Designing a minibinder against the methyltransferase RlmJ

This site asks a binder to cover nonpolar side chains while satisfying the backbone hydrogen bonds of neighboring strands, all within a rim of charged residues. The target is 23S rRNA (adenine(2030)-N(6))-methyltransferase RlmJ from Chromohalobacter beijerinckii. All structures and outcomes here are computed predictions, untested by experiment.

Target sequence: MTHREASHLEAQALPDQTRRFYADGLAGLRASLPPTTPRLCVLIDPSYEIKQEYVDVATTLQAVSAKVRHAIVLIWYPLLPSGRHHDLLDAVQRSGVRKVWRSELLLHPPGDATHGMYGSGMLIFNPPWGVDTQLDDSLARVVRCLGGTATHTSQWWVPE

Starting binder, 73 residues: MIEILKKIRKIFIEIDDDDDEEKKKIQDLIIKIYVRGVLKGDPKAKRGFIIVFGDDDDDDDLDKEIIEVIREV

The binder's first two helices lie against a largely hydrophobic surface, and its strand pairs with target Arg19 and Phe21 on one side and target Cys41, Leu43 and Asp45 on the other. Each mutant is made from, and compared with, the best design so far. Residues belong to the binder unless marked as the target's.

The first mutant changes Ile8 to Asp and Arg47 to Tyr. Ile8, in the first helix, rests on target Val142 and Leu146, while Arg47, in the third, grazes target Gln17 and Thr37. It is predicted to bind much more weakly, with no reliable placement. Charge in a greasy patch may be responsible, though either mutation could matter.

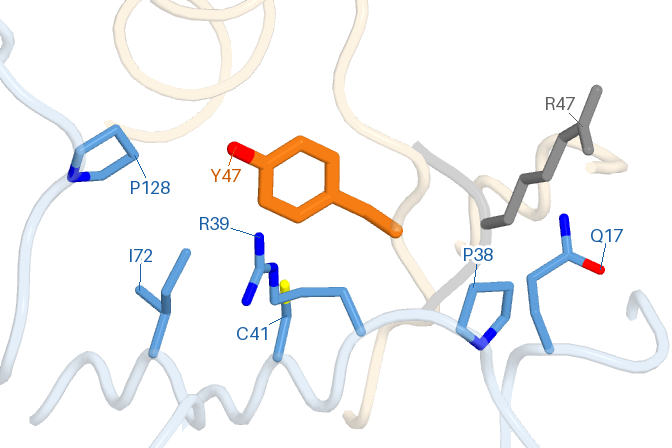
Arg47 to Tyr overlaid on the earlier pose, with the old side chain gray, the new one orange, and target residues including Gln17, Pro38 and Arg39 blue. In every panel, a dashed line is a polar contact in that particular model; a bond that most other predictions lack is treated as absent in the text.

Val35 to Met alters a second-helix residue that only brushes target Leu74. Predicted binding is far weaker, and no dependable pose emerges. Perhaps the longer side chain lacks room.

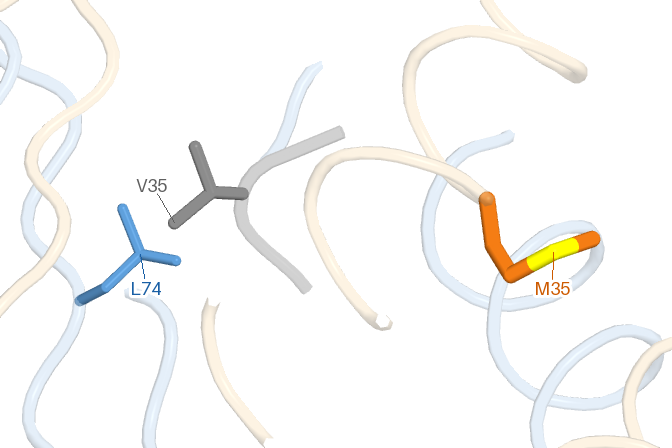
Val35 to Met, overlaid beside target Leu74.

Arg9 to Ala trims a first-helix side chain lying against target Cys145. The mutant is predicted to bind much more weakly and cannot be placed with confidence. Arginine's reach or charge may matter more than that modest contact suggests.

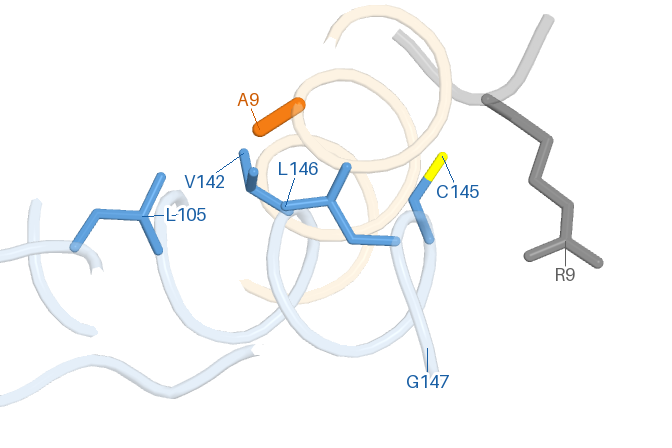
Arg9 to Ala, overlaid near target Val142, Cys145 and Leu146.

Phe12 to Leu, Gly48 to Asp and Asp55 to Asn come together. Phe12 covers target Leu146, Gly48 hydrogen-bonds to the backbone of target Cys41, and Asp55 sits in a loop near target Glu49. Modelled binding is much weaker, with an uncertain pose. Any relief of charge repulsion at position 55 seems to be outweighed.

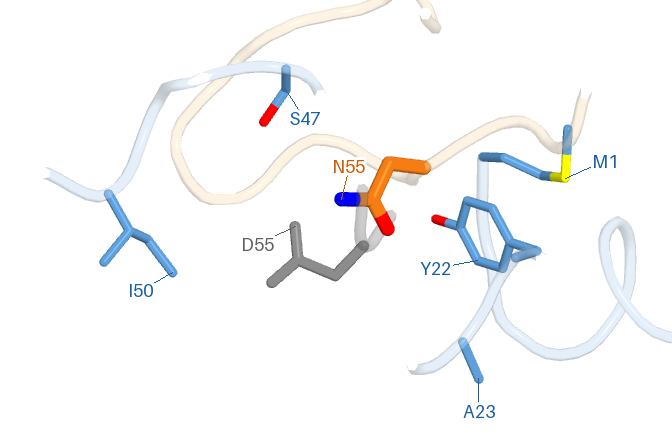
Asp55 to Asn, overlaid near target Tyr22, Ala23 and Ser47.

Another mutant combines Ile33 to Met, Val38 to Leu and Arg47 to Asn. Val38, in the second helix, meets target Ile72 and Leu74, whereas the others make only glancing contact. It is predicted to bind far more weakly. Without a trustworthy pose, the cause remains open.

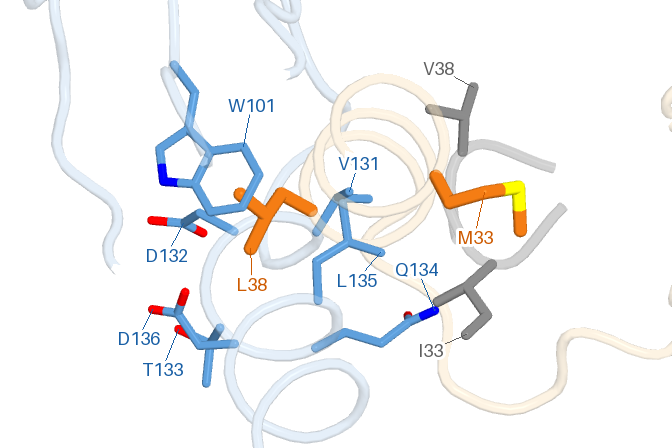
Val38 to Leu and Ile33 to Met, overlaid near target Trp101, Val131 and Leu135.

Val38 to Ile, alone, adds a carbon at that same contact with target Ile72 and Leu74. This mutant is predicted to bind much more tightly and is carried forward. Ile38 keeps both partners and reaches target Ile124 and Pro127, probably filling spare hydrophobic space while preserving valine's branching near the backbone. Elsewhere, Lys23 gains a hydrogen bond to the backbone of target Met117.

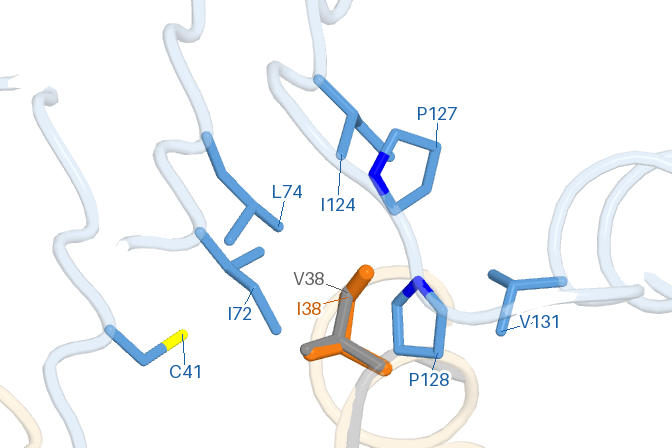
Val38 to Ile among target Ile72, Leu74, Ile124 and Pro127.

Tyr34 to His replaces a second-helix ring that hydrogen-bonds to target Ser103 and nestles against target Met122, Leu135 and Leu139. Predicted binding weakens sharply, and the binder sits differently. His34 bonds to target Ser103 and Ser120 but leaves target Leu135, suggesting that extra polar contacts cannot replace the larger ring's fit.

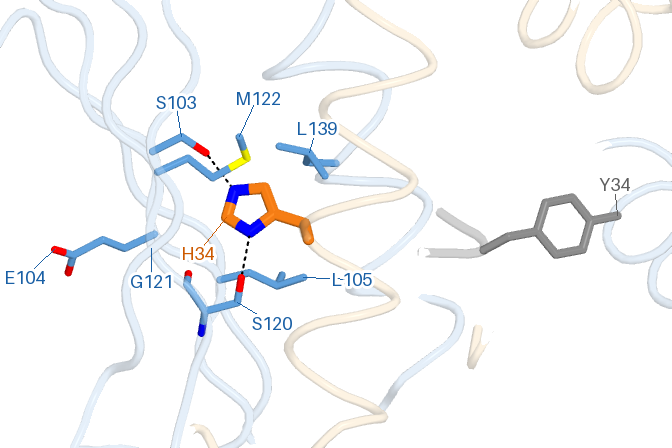
Tyr34 to His, overlaid in the new pose near target Ser103, Ser120 and Met122.

Ile50 to Tyr enlarges a strand residue set among target Phe21, Leu29, Leu40 and Val42. The mutant is predicted to bind much more weakly, with no settled pose. In this version of the binder, the ring may be hard to accommodate.

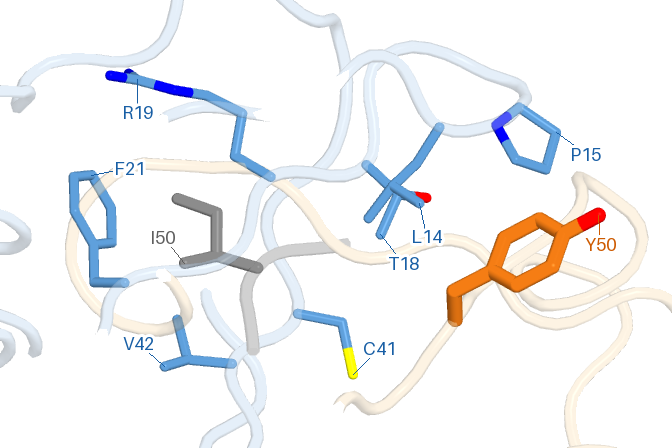
Ile50 to Tyr, overlaid near target Arg19, Phe21 and Val42.

Gly41 to Pro changes the end of the second helix, which skims target Pro128 and Val131. Binding is computed to be far weaker, and the placement is unreliable. Proline may distort the backbone where the helix ends.

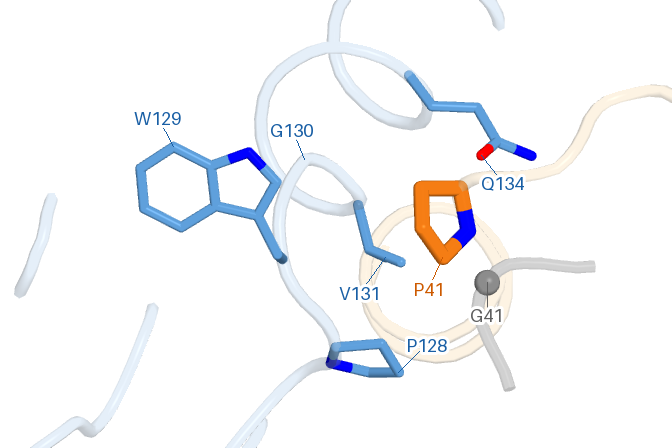
Gly41 to Pro, overlaid near target Pro128, Trp129 and Val131.

Next come Lys24 to Met, Lys44 to Met and Ile51 to Glu. Lys24 has no lasting partner, Lys44 lies against the like-charged target Arg39, and Ile51 pairs with the backbone of target Arg19 and Phe21. The mutant is predicted to bind much more weakly. The pose shifts and none of the new residues holds a steady contact, so lost strand pairing is a plausible contributor.

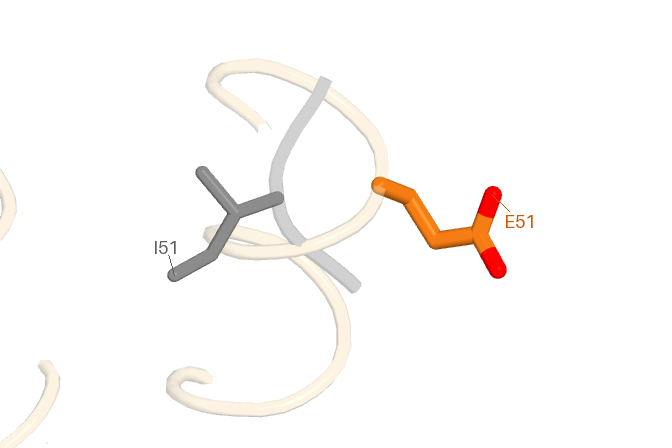
Ile51 to Glu, overlaid in the new pose, with no target residue near enough to draw.

Lys24 to Val is paired with Val52 to Leu. Val52 fits against target Gly25, Leu29 and Ile44 while its backbone bonds to target Leu43 and Asp45. Much weaker binding is predicted, without a credible pose. Leucine may crowd this spot, although its effect is not isolated.

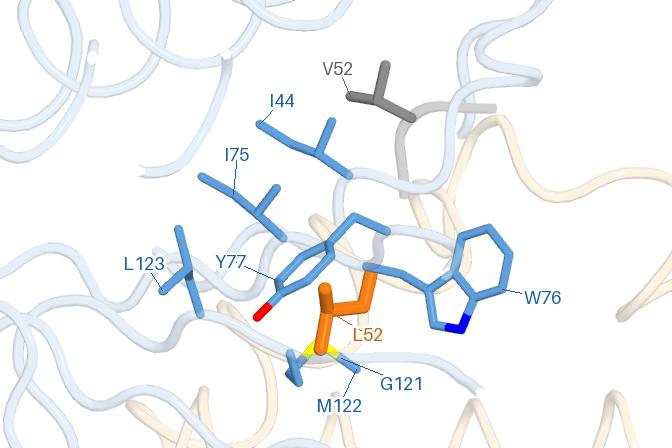
Val52 to Leu, overlaid near target Ile44, Ile75 and Trp76.

Tyr34 to Phe removes the hydroxyl beside target Ser103, and Ile50 to Met puts a flexible chain against target Leu29 and Val42. Together they are predicted to make the binder hold far more weakly, leaving its position uncertain. A lost hydrogen bond or looser strand packing could each contribute.

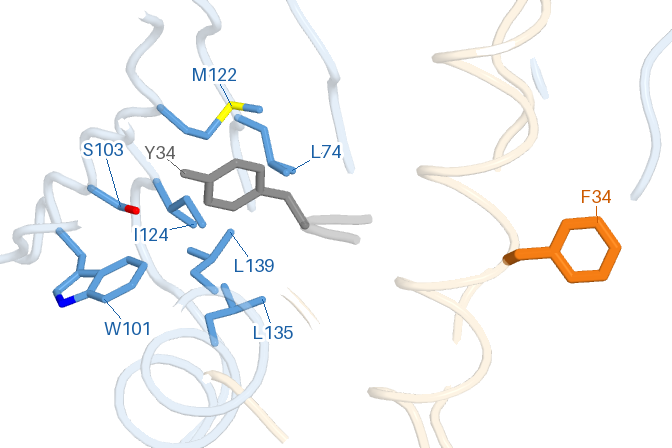
Tyr34 to Phe, overlaid near target Ser103, Met122 and Leu135.

Ile50 to Tyr returns alongside Arg47 to Lys and Asp63 to Tyr. Ile50 occupies its nonpolar cluster, Arg47 lightly meets target Asp16, Gln17 and Thr37, and Asp63, in the fourth helix, forms a salt bridge with target Arg20. This mutant is predicted to bind more tightly, and all three mutations are kept. Tyr50 retains the strand pairing and touches target Leu29, Leu40 and Val42, Lys47 meets target Pro38, and Tyr63 trades the salt bridge for target Thr18. Since Tyr50 alone does poorly, its companions may help the ring settle, but the contacts do not show how.

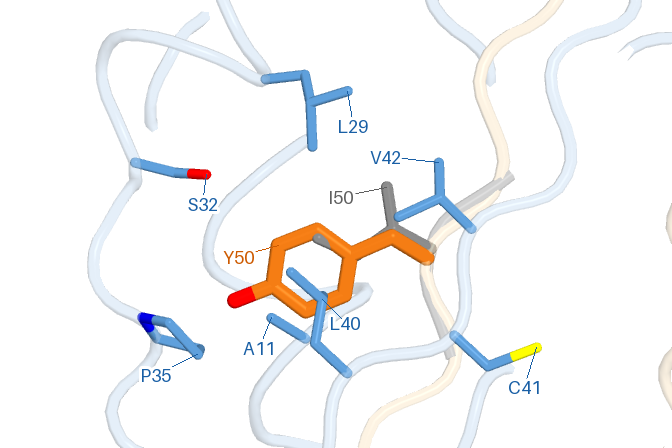
Ile50 to Tyr among target Leu29, Ser32, Leu40 and Val42.

Tyr34 to Phe is now combined with Gly37 to Val and Phe49 to Ile. Tyr34 still bonds to target Ser103, Gly37 grazes target Val131 and Leu135, and Phe49 covers target Cys41 and Leu43. The result is predicted to bind more weakly. Val37 adds packing, but Phe34 lacks the hydrogen bond and Ile49 rests on target Thr18 instead. Those losses may outweigh the gain.

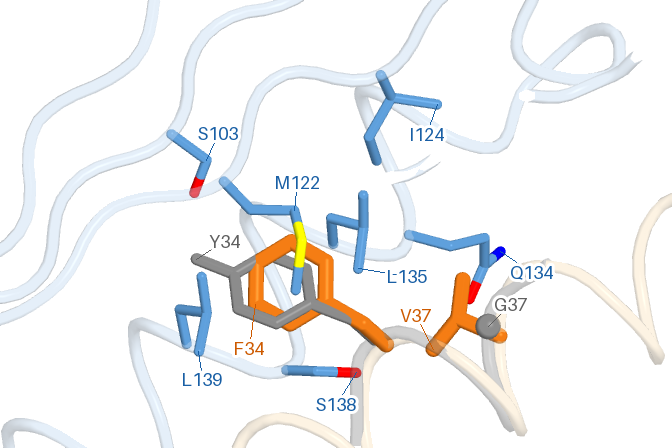
Tyr34 to Phe and Gly37 to Val near target Ser103, Gln134 and Leu135.

Ile8 to Glu and Gly54 to Arg alter, respectively, a contact with target Leu146 and a loop residue bonded to the backbone of target Asp45. Predicted binding is much weaker, with no clear pose. As with aspartate, charge at position 8 is a suspect, but so is losing glycine's flexibility.

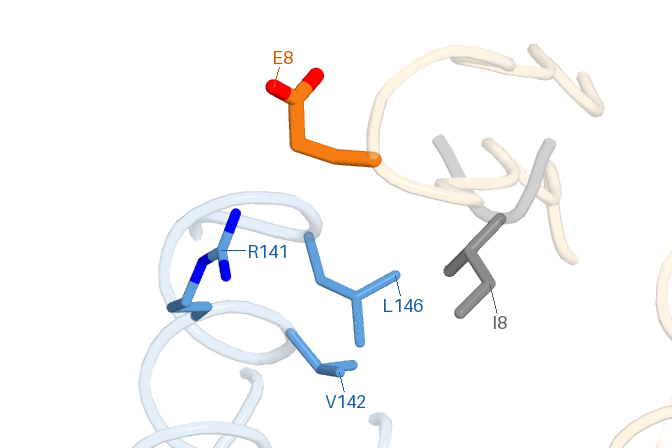
Ile8 to Glu, overlaid near target Arg141, Val142 and Leu146.

Gln27 to Phe, Ile38 to Tyr and Tyr63 to Trp all add bulk. Gln27, in the second helix, touches target Trp76 and Met117 and hydrogen-bonds to target Ser120; Ile38 meets target Ile72, Leu74 and Ile124; Tyr63 meets target Thr18. The mutant is predicted to bind far more weakly. Each ring finds partners, yet Met1 loses target Arg141, and Leu5 and Arg9 lose interactions with target Cys145. The bulk, perhaps at Tyr38, may displace the first helix.

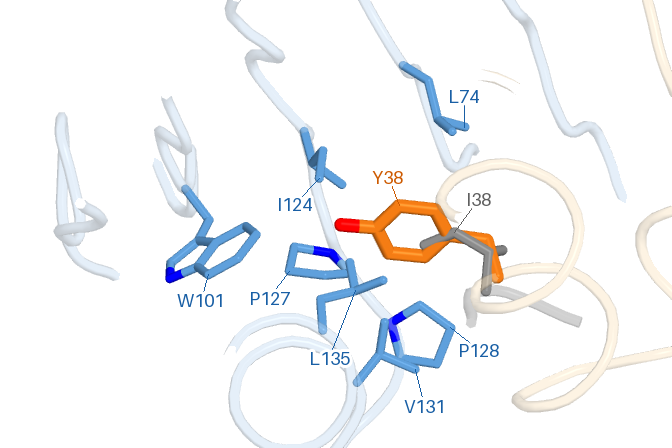
Ile38 to Tyr among target Leu74, Ile124, Pro127 and Val131.

Gly48 to Asn adds a side chain to the loop residue paired with target Cys41. Predicted binding is about the same, and glycine stays. Asn48 adds hydrogen bonds to target Thr37 and Arg39, possibly offset as Lys47 leaves target Pro38 and Phe53 leaves target Asp45.

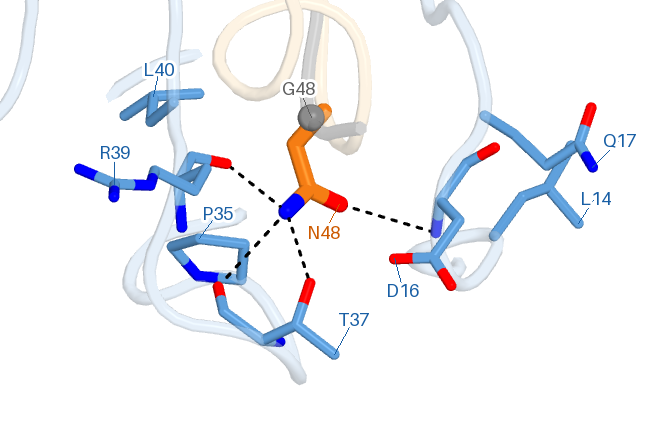
Gly48 to Asn near target Pro35, Thr37 and Arg39.

Gln27 to Phe, at the contact with target Trp76, Met117 and Ser120, is joined by Phe53 to Leu, on the strand against target Asp45. This mutant is predicted to bind more tightly, and both mutations are retained. Phe27 gives up the hydrogen bond but keeps those neighbors and adds target Leu107 and Gly119, while Leu53 stays on target Asp45. Broader nonpolar coverage by Phe27 is a reasonable explanation, though neither mutation is tested alone.

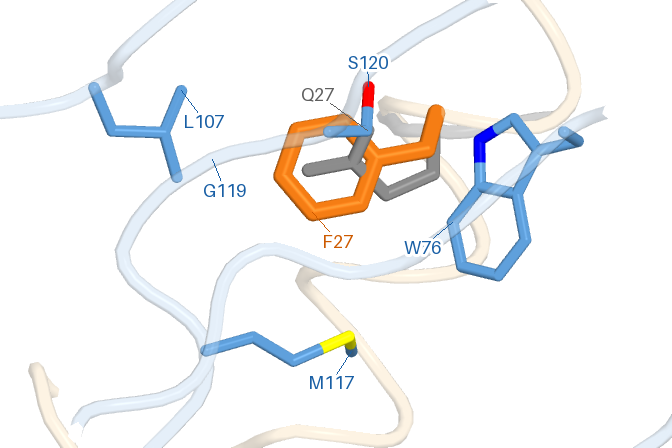
Gln27 to Phe among target Trp76, Leu107, Met117 and Ser120.

The best design overall carries Gln27 to Phe, Val38 to Ile, Arg47 to Lys, Ile50 to Tyr, Phe53 to Leu and Asp63 to Tyr. It has a confidently modelled interface and is predicted to bind much more tightly than the starting binder.

Final sequence: MIEILKKIRKIFIEIDDDDDEEKKKIFDLIIKIYVRGILKGDPKAKKGFYIVLGDDDDDDDLYKEIIEVIREV

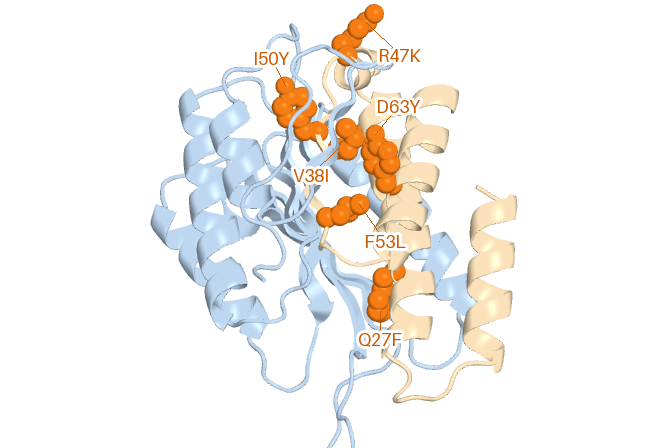
The whole final complex, with the target pale blue, the binder pale orange and side chains that differ from the start as orange spheres.

The predictions favor a binder that joins closely fitted helices to a strand paired along both edges. On the first helix, they favor nonpolar Ile8 and Phe12 against target Leu146, with Arg9 over target Cys145. On the second, they favor Tyr34, whose ring packs while its hydroxyl reaches target Ser103, and isoleucine at 38, the only gain traced to a single mutation. The strand does best with Phe49, Ile51 and compact Val52 in place. Aromatic rings at 27 and 50 are favored only in particular combinations, so they should travel with their companion mutations.

The clearest things to avoid are alanine at 9, histidine at 34, methionine at 35 and proline at 41. Acidic residues at 8 or 51, phenylalanine at 34, and leucine or tyrosine at 38 also look unfavorable, though they appear only alongside other mutations. Added contacts do not reliably tighten predicted binding when existing ones are lost in exchange.